# Side-chain substitutions in a minibinder against the protease Prp

Target, the bacterial ribosomal processing cysteine protease Prp: MLKVRFREDGRGRLSSFSAEGHVEYAVETDDVVCAAASAILQAAWLGLQEHLQIAVEAERSPGTLRLRWGEDGRASREAQAVLGTARLAIETLARQYPQNIAVSTARD

Starting binder, 79 residues: QNFKFDFSGFSPPEAIVGQAIEDGYSKASENYDFSDDDEAKERFEKALLSIAENAIEIVKAANSGNFAEVMEKILKELQ

A model of the two together, with the target as the first chain:
Amino acid sequence: MLKVRFREDGRGRLSSFSAEGHVEYAVETDDVVCAAASAILQAAWLGLQEHLQIAVEAERSPGTLRLRWGEDGRASREAQAVLGTARLAIETLARQYPQNIAVSTARD
Amino acid sequence: QNFKFDFSGFSPPEAIVGQAIEDGYSKASENYDFSDDDEAKERFEKALLSIAENAIEIVKAANSGNFAEVMEKILKELQ
């Protein structure tokens, strides 16, 4: 099971996300849905840094990815829309595959 | 205009990625209004298209058994 958590700051702006479980796709994973969700999150990381020029702090370990960003990413309409779209995509997958993906949003 | 993919020839995990992002974009248009700024809208949509293309490439690599190699190449660009 892939567990995804988004965080919003006190103004409702997305400020970080974390993913635990099948974050890195292994050759023998039996869960193509977790692989798809993990790919979306990792590609969102690339999109924030490469296309939107948002400085992102990333922590990776086996099966875990944590990203956070500062005021530049929180104040950027484009970054918030990208992150919000990714969250909505993951939420759609979690609704369709509730045994494969769990997603939640916590607020400060 | 809604963001759309052509799913012809997609494997199941690629189609899952494409459908999820397309659905997320459709719902996001109700929450993220760029009607006042065409340049911001274009930046958002280009970034999202790149995210979708990269996510599909990551899944293709996973299906072919090249996942670690492809991920290392992609993550090099994030350093």
């Amino acid at each position: 099971m892939l567990k995804v958590r988004f965080r919003e700051d006190g103004r409702g702006r997305l400020s970080s996300f974390s993913a635990e479980g099948h974050v890195e796709y292994a050759v023998e994973t039996d869960d193509v849905v977790c692989a798809a969700a993990s790919a979306i999150l990792q590609a969102a990381w690339l999109g924030l840094q490469e296309h939107l020029q948002i400085a992102v702090e990333a922590e990776r370990s086996p099966g875990t990815l944590r990203l956070r960003w500062g005021e530049d990413g929180r104040a950027s309409r484009e970054a918030q829309a990208v992150l919000g779209t990714a969250r909505l995509a993951i939420e759609t997958l979690a609704r369709q595959y509730p045994q494969n993906i769990a997603v939640s949003t916590a607020r400060d | 205009q809604n963001f759309k993919f052509d799913f012809s020839g997609f494997s199941p995990p690629e189609a899952i990625v494409g459908q999820a992002i397309e659905d997320g974009y459709s719902k996001a248009s109700e929450n993220y209004d760029f009607s006042d700024d065409d340049e911001a809208k274009e930046r958002f949509e280009k970034a999202l298209l790149s995210i979708a293309e990269n996510a599909i490439e990551i899944v293709k690599a996973a299906n072919s058994g090249n996942f670690a190699e492809v991920m290392e190449k992609i993550l090099k660009e994030l350093q």

The site is largely helical and rich in alanine. Binder helices 1 and 2 cover a nonpolar stretch that includes target Ala36, Ala39, Ile40, Ala43 and Ala89, while the loop between them reaches target Arg77, Glu78 and Ala81. Binder helix 3 runs from target Glu24 and Tyr25, past Gln42, to Trp45 and Leu46.

All structures and changes in binding are computed, not measured. Each design is made from the best design so far, initially the starting binder, and substitutions always refer to the binder.

## The helical faces and connecting loop

The first design combines I21N, V59L and F67M, and is predicted to bind far more loosely than the starting binder. No reliable bound structure emerges. Binder Ile21 originally rests on target Ile40, and binder Phe67 on target Glu24 and Tyr25. Burying a polar asparagine or crowding the target alanines beside position 59 could each be costly.

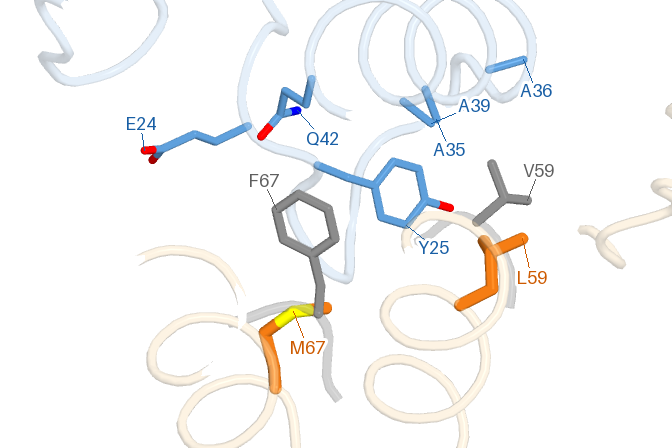
V59L and F67M are overlaid on the earlier pose near target Glu24, Tyr25, Ala35 and Ala39, with old side chains gray, new ones orange and target residues blue. In every panel, a dashed line is a polar contact in that particular model; a bond that most other predictions lack is treated as absent in the text.

The expected effect of F34V with L78I on affinity is strongly detrimental. The binder's placement becomes uncertain. Valine probably cannot span target Arg77, Glu78 and Ala81 as the binder's Phe34 ring does, whereas the exchange beside target Trp45 and Leu46 is more conservative.

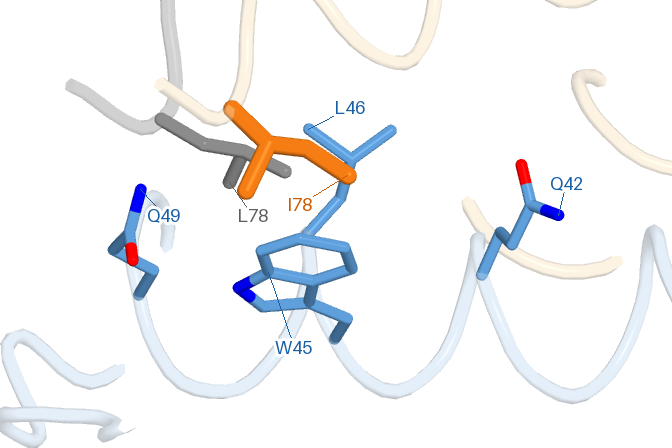
L78I is shown with target Trp45, Leu46 and Gln49.

Given S50H, I58F and A62M, the binder is expected to bind much as before. Binder His50 still touches target His51 but lacks serine's hydrogen bond, binder Phe58 stays on target Ala39, and position 62 trades target Tyr25 for Val27 and Ala35. Helix 3 loses some packing, so gains and losses may cancel. The substitutions are not kept.

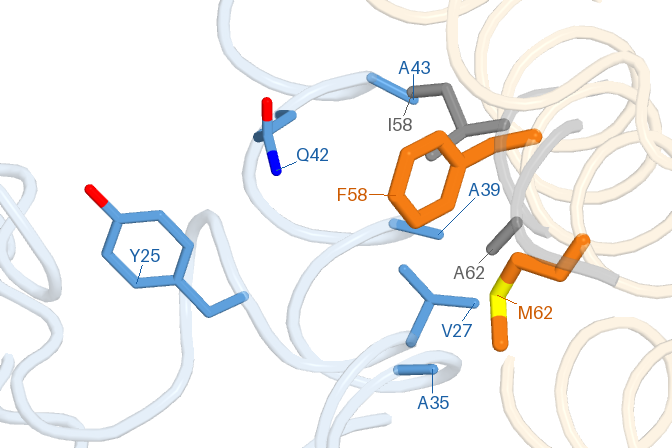
I58F and A62M are shown with target Val27, Ala35 and Ala39.

The binding prediction for Y25F, F44H and F67Y is a large loss. Binder Phe44 lies against target Glu78, Ala81 and Val82, of which the smaller, more polar histidine retains only Ala81. This may outweigh closer packing of binder Phe25 on target Thr85 and a hydrogen bond from binder Tyr67 to the target's Val23 backbone.

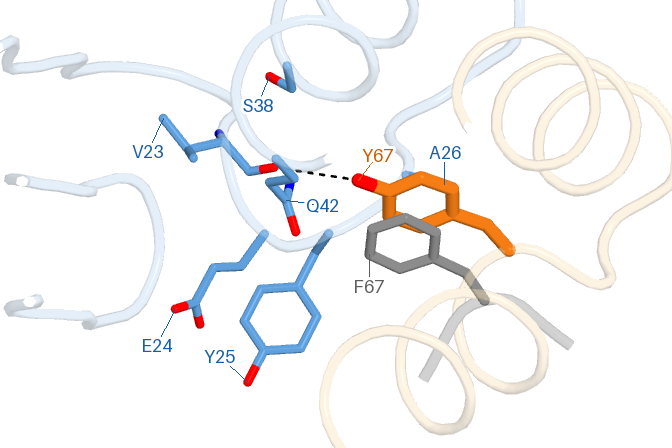
F67Y is shown with target Val23, Glu24 and Tyr25.

With I51M, N54D and L78I, modelled binding comes out about equal to that of the starting binder, which is retained. Binder Met51 keeps target Ala43 and Ala44 but leaves Gly47, and binder Asp54 meets target Leu46. Binder Ile78 preserves leucine's contacts and adds packing and a backbone hydrogen bond with target Gln49. This tolerance suggests that F34V was the more damaging partner earlier.

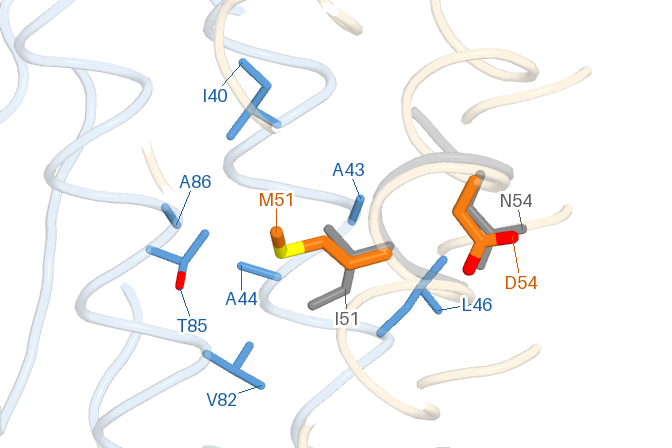
I51M and N54D are shown with target Ala43, Ala44 and Leu46.

The next design carries P13A and I74L, and is predicted to bind about as tightly as the starting binder. Glancing contacts become closer ones, between binder Ala13 and target Val32 and between binder Leu74 and target Leu46. The extra packing brings no evident advantage, and the pair is set aside.

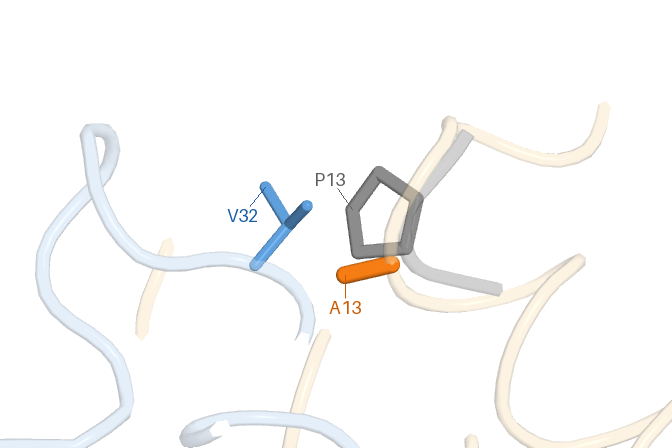
P13A is shown with target Val32.

## Around the target's Arg77 to Arg95 helix and His51

The computed effect of A40L with S50D on affinity is severely detrimental. Without a dependable model of the complex, only the old contacts offer clues. Leucine may be too bulky where binder Ala40 meets target Glu78, and aspartate brings a charge to where binder Ser50 hydrogen-bonds to target His51.

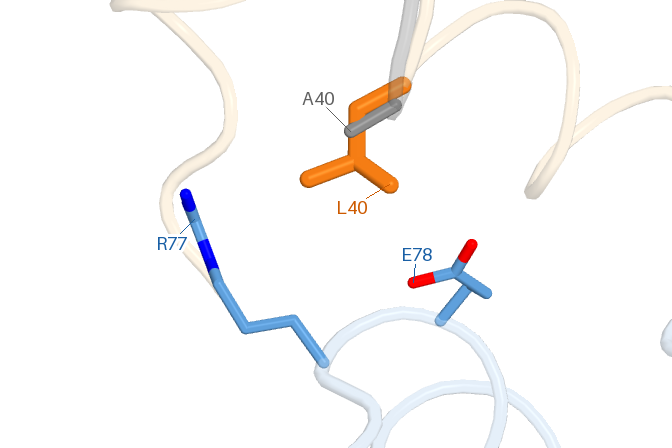
A40L is shown with target Arg77 and Glu78.

If the binder receives A28P, Y32G and L78K, it is predicted to bind far worse. No convincing bound arrangement is found, and each substitution is suspect. Proline can disrupt helix 1 where it meets target Thr85. Glycine removes the ring covering target Gln80, Ala81 and Gly84, and lysine places a charge beside target Trp45 and Leu46.

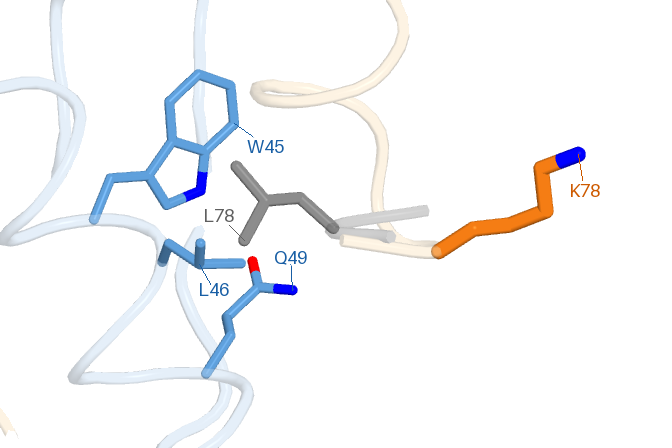
L78K is overlaid on the earlier pose beside target Trp45, Leu46 and Gln49.

For Y32T with L78I, the prediction is a large loss of binding. Binder Thr32 touches target Arg77 and Ala81 but gives up tyrosine's reach to target Gln80 and Gly84. Binder Ile78 still holds target Trp45 and Leu46 and was tolerated in another combination, so the missing aromatic ring is the likelier cause.

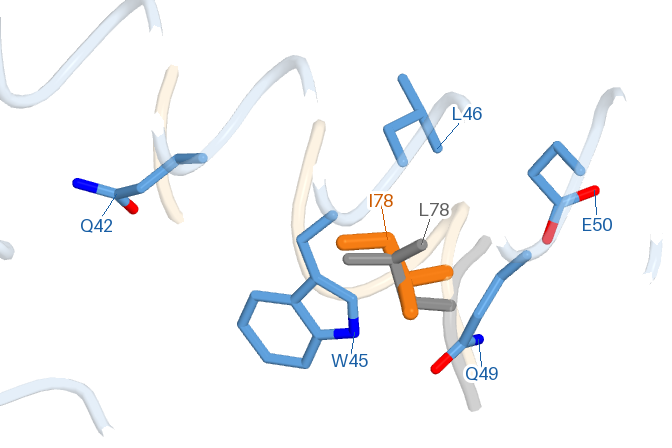
L78I is shown with target Trp45, Leu46, Gln49 and Glu50.

With I51Q, A62Y and F67M, computed binding comes out much weaker than for the starting binder. Binder Gln51 and Tyr62 hydrogen-bond to the target backbone at Val82 and Asp30, respectively, and binder Met67 moves to target Val27 and Ala35. However, the binder shifts, and helix 1 exchanges several original contacts for others. The new hydrogen bonds apparently do not compensate for the altered nonpolar fit.

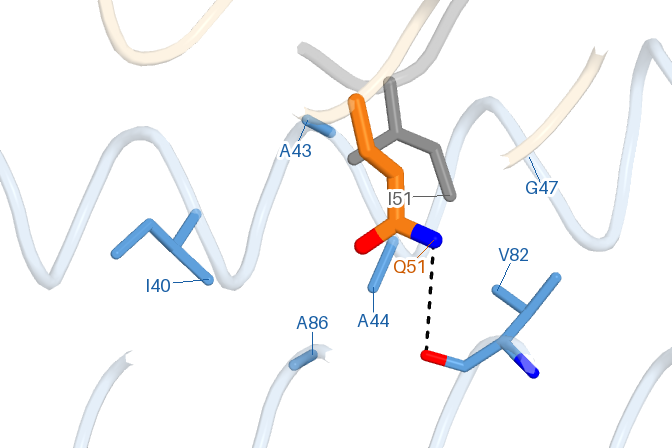
I51Q is shown with target Ala43, Ala44 and Val82.

The design bearing K27E and N54S is predicted to be a far looser binder than the starting one. Position 27 exchanges a hydrogen bond to target Thr92 for packing on target Leu88 and a salt bridge to target Arg95. Position 54 only grazes target Ala43 and Leu46 in either form. These contacts do not explain the loss.

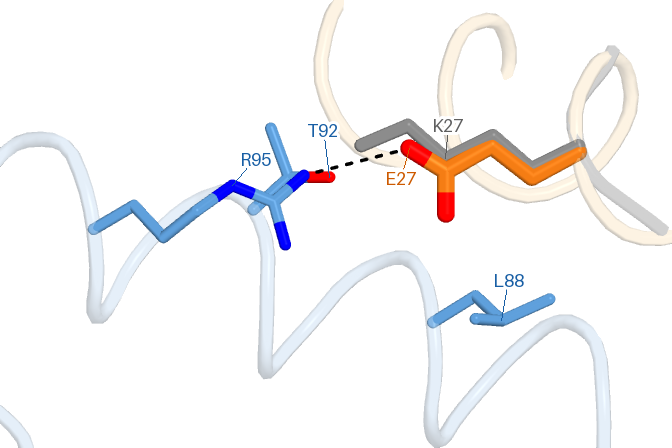
K27E is shown with target Leu88, Thr92 and Arg95.

## Along the target's Val32 to Glu50 helix

The expected effect of P13R, S50K and A55L on affinity is highly unfavorable. The complex cannot be modelled with confidence. Binder Ala55 sits against target Ala39 and Ile40, where leucine may not fit. Long cationic side chains near target Val32 and His51 could also contribute.

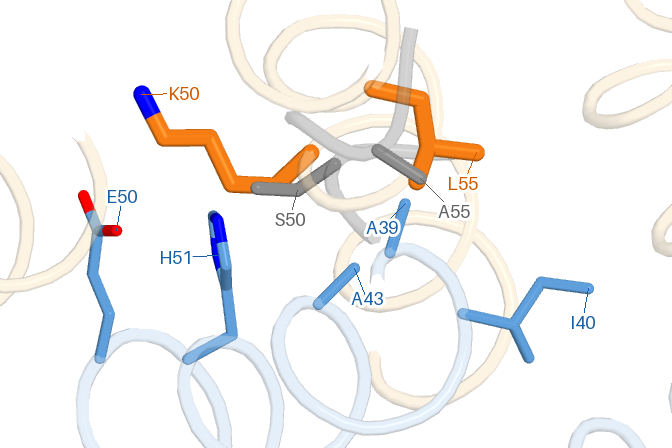
A55L and S50K are shown with target Ala39, Ile40 and His51.

Given P13A, A62I and F67E, the binder is predicted to bind better, and this becomes the best design so far. Binder Glu67 hydrogen-bonds to target Gln42, where phenylalanine lay against target Glu24 and Tyr25. Position 62 moves from target Tyr25 to Ala35, and binder Ala13 settles on target Val32. Binder Ile58 and Val59 also gain packing, suggesting that helix 2 seats more snugly. All three substitutions are carried forward.

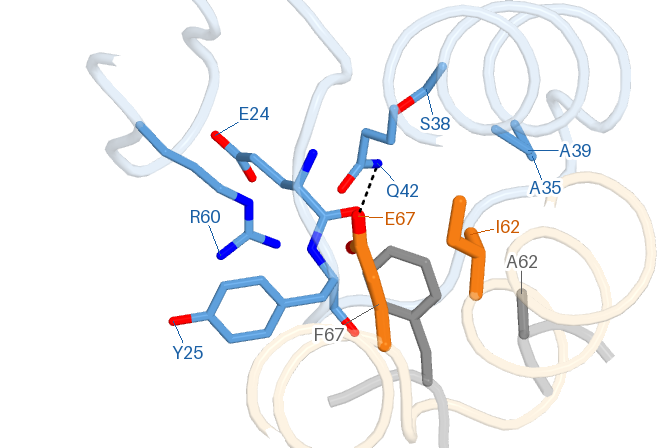
F67E and A62I are shown with target Tyr25, Ala35 and Gln42.

The binding prediction for the reversions I62A and E67F is a loss. The hydrogen bond to target Gln42 disappears, position 62 slips from target Ala35 to Val27, and binder Ile58 and Val59 lose contacts. Because binder Ala13 remains, the comparison credits at least part of the preceding gain to positions 62 and 67, without separating them.

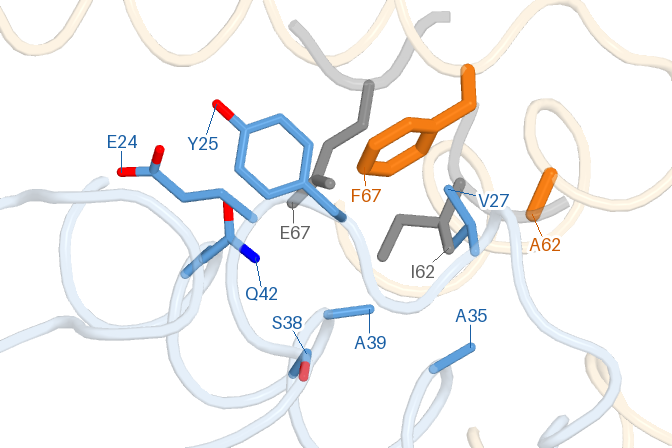
E67F and I62A are shown with target Glu24, Val27, Ala35 and Gln42.

With F44V and E67Q, modelled binding comes out weaker than for the best design so far. Binder Val44 falls short of target Val82, as histidine did, and binder Gln67 rests on target Glu24 instead of hydrogen-bonding to target Gln42. Either lost interaction could be responsible.

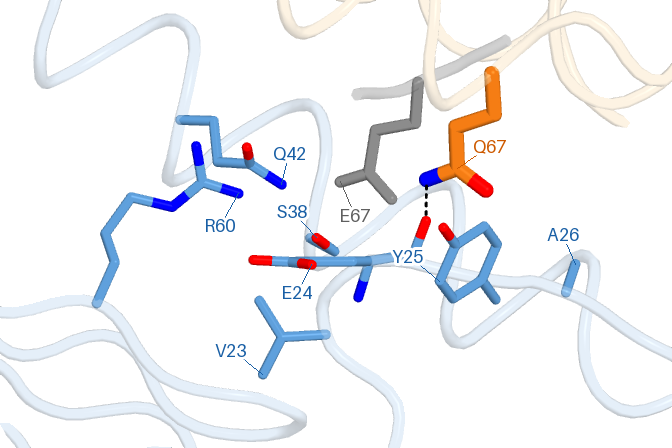
E67Q is shown with target Glu24 and Gln42.

## Binder helix 1 and the edges of the site

The design combining G24S and L78I is predicted to bind more tightly than the best design so far, and replaces it. Binder Ser24 sits against target Leu88 and Ala89, which glycine hardly reached. Helix 1 gains contacts with target Tyr97 and Thr85 while shedding others, including that with target Ile40. Binder Ile78 keeps target Leu46 and Gln49 but leaves Glu50. Since no earlier design with L78I improved, serine filling a small gap is the likelier explanation, though it is not tested alone.

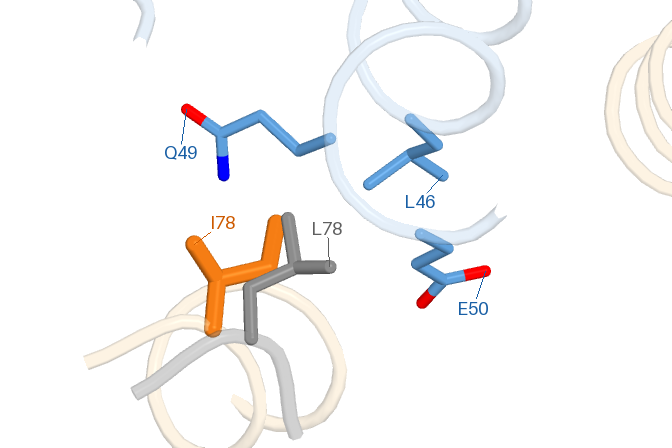
L78I is shown with target Leu46, Gln49 and Glu50.

The computed effect of F7K, S64D and A68E on affinity is detrimental. None of the original residues touches the target consistently, and binder Glu68 gains a salt bridge to target Arg60. Helix 1 rearranges its contacts with target Thr85 and loses target Tyr97. The cause is unclear and may lie in the binder's own fold.

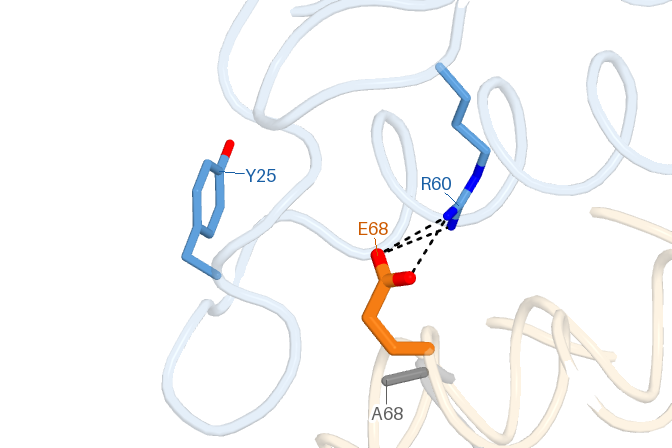
A68E is shown with target Tyr25 and Arg60.

If the binder is given I21L and N31E, it is expected to bind worse. Binder Leu21 restores contact with target Ile40, while position 31 still only skims target Leu88. However, binder Ile16, Tyr25 and Ala55 part from target Tyr97, Thr85 and Ile40, respectively, so the local gain may come at the expense of the wider fit.

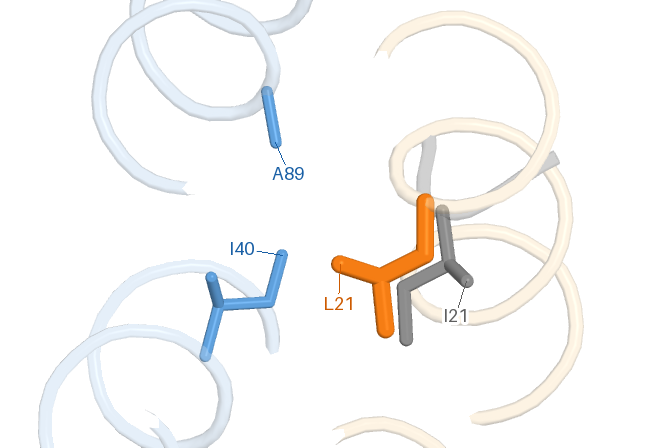
I21L is shown with target Ile40 and Ala89.

For P12K, Y25F and A68E, the prediction is essentially no change in binding, and they are not kept. Binder Lys12 reaches target Val32, and binder Glu68 merely brushes target Arg60. Binder Phe25 covers target Thr85 as tyrosine does, which suggests that the hydroxyl is dispensable.

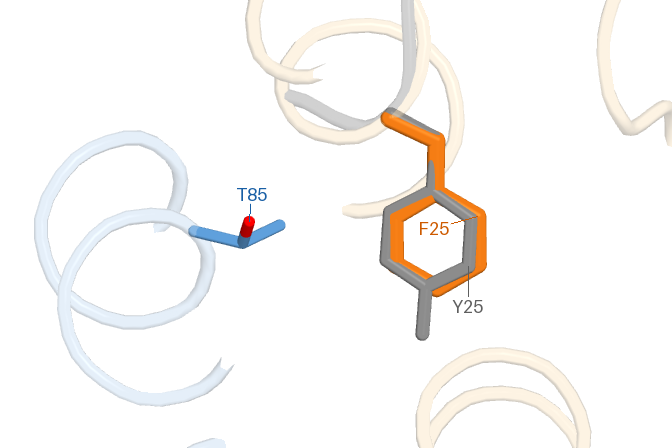
Y25F in the binder is shown with target Thr85.

## The interface as a whole

The best design overall carries P13A, G24S, A62I, F67E and L78I. It is predicted to bind far better than the starting binder, and its interface is modelled with confidence.

Final binder: QNFKFDFSGFSPAEAIVGQAIEDSYSKASENYDFSDDDEAKERFEKALLSIAENAIEIVKAINSGNEAEVMEKILKEIQ

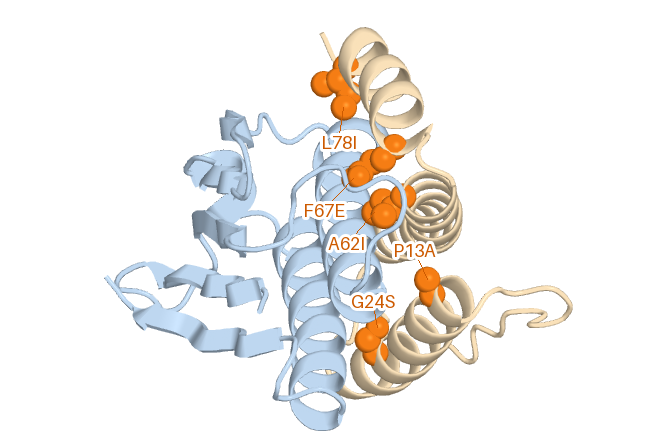
The final complex shows the target in pale blue and the binder in pale orange, with side chains that differ from the start as orange spheres.

The predictions favor closely fitted nonpolar side chains over the target's alanine-rich helices. Binder Ile51, Ile58, Val59 and Ile62 cover the stretch from target Ala35 to Gly47, flanked by binder Ile16 and Val17 on target Ala36. Binder Ile74, Leu75 and Ile78 cover the patch at target Trp45 and Leu46. Aromatic rings appear preferred at binder positions 32, 34 and 44, around target Ala81. Small residues seem to suit positions 24, 28, 40 and 55, with serine probably better than glycine at 24.

Polar contacts border this core. The favored design pairs binder Asp36 with target Arg77, binder Arg43 with target Glu78, binder Ser50 with target His51, and binder Glu67 with target Gln42. It also retains binder Lys27 despite the like charge of nearby target Arg95.

Because the substitutions come in groups, these preferences are inferences. The predictions argue against shrinking the aromatic cluster, enlarging alanine at binder positions 40 and 55, placing proline in the middle of helix 1, or putting polar groups at nonpolar positions such as 21, 51 and 78. Several designs that gain a salt bridge or hydrogen bond are still expected to bind worse, so the predictions favor such additions only where the surrounding fit is preserved.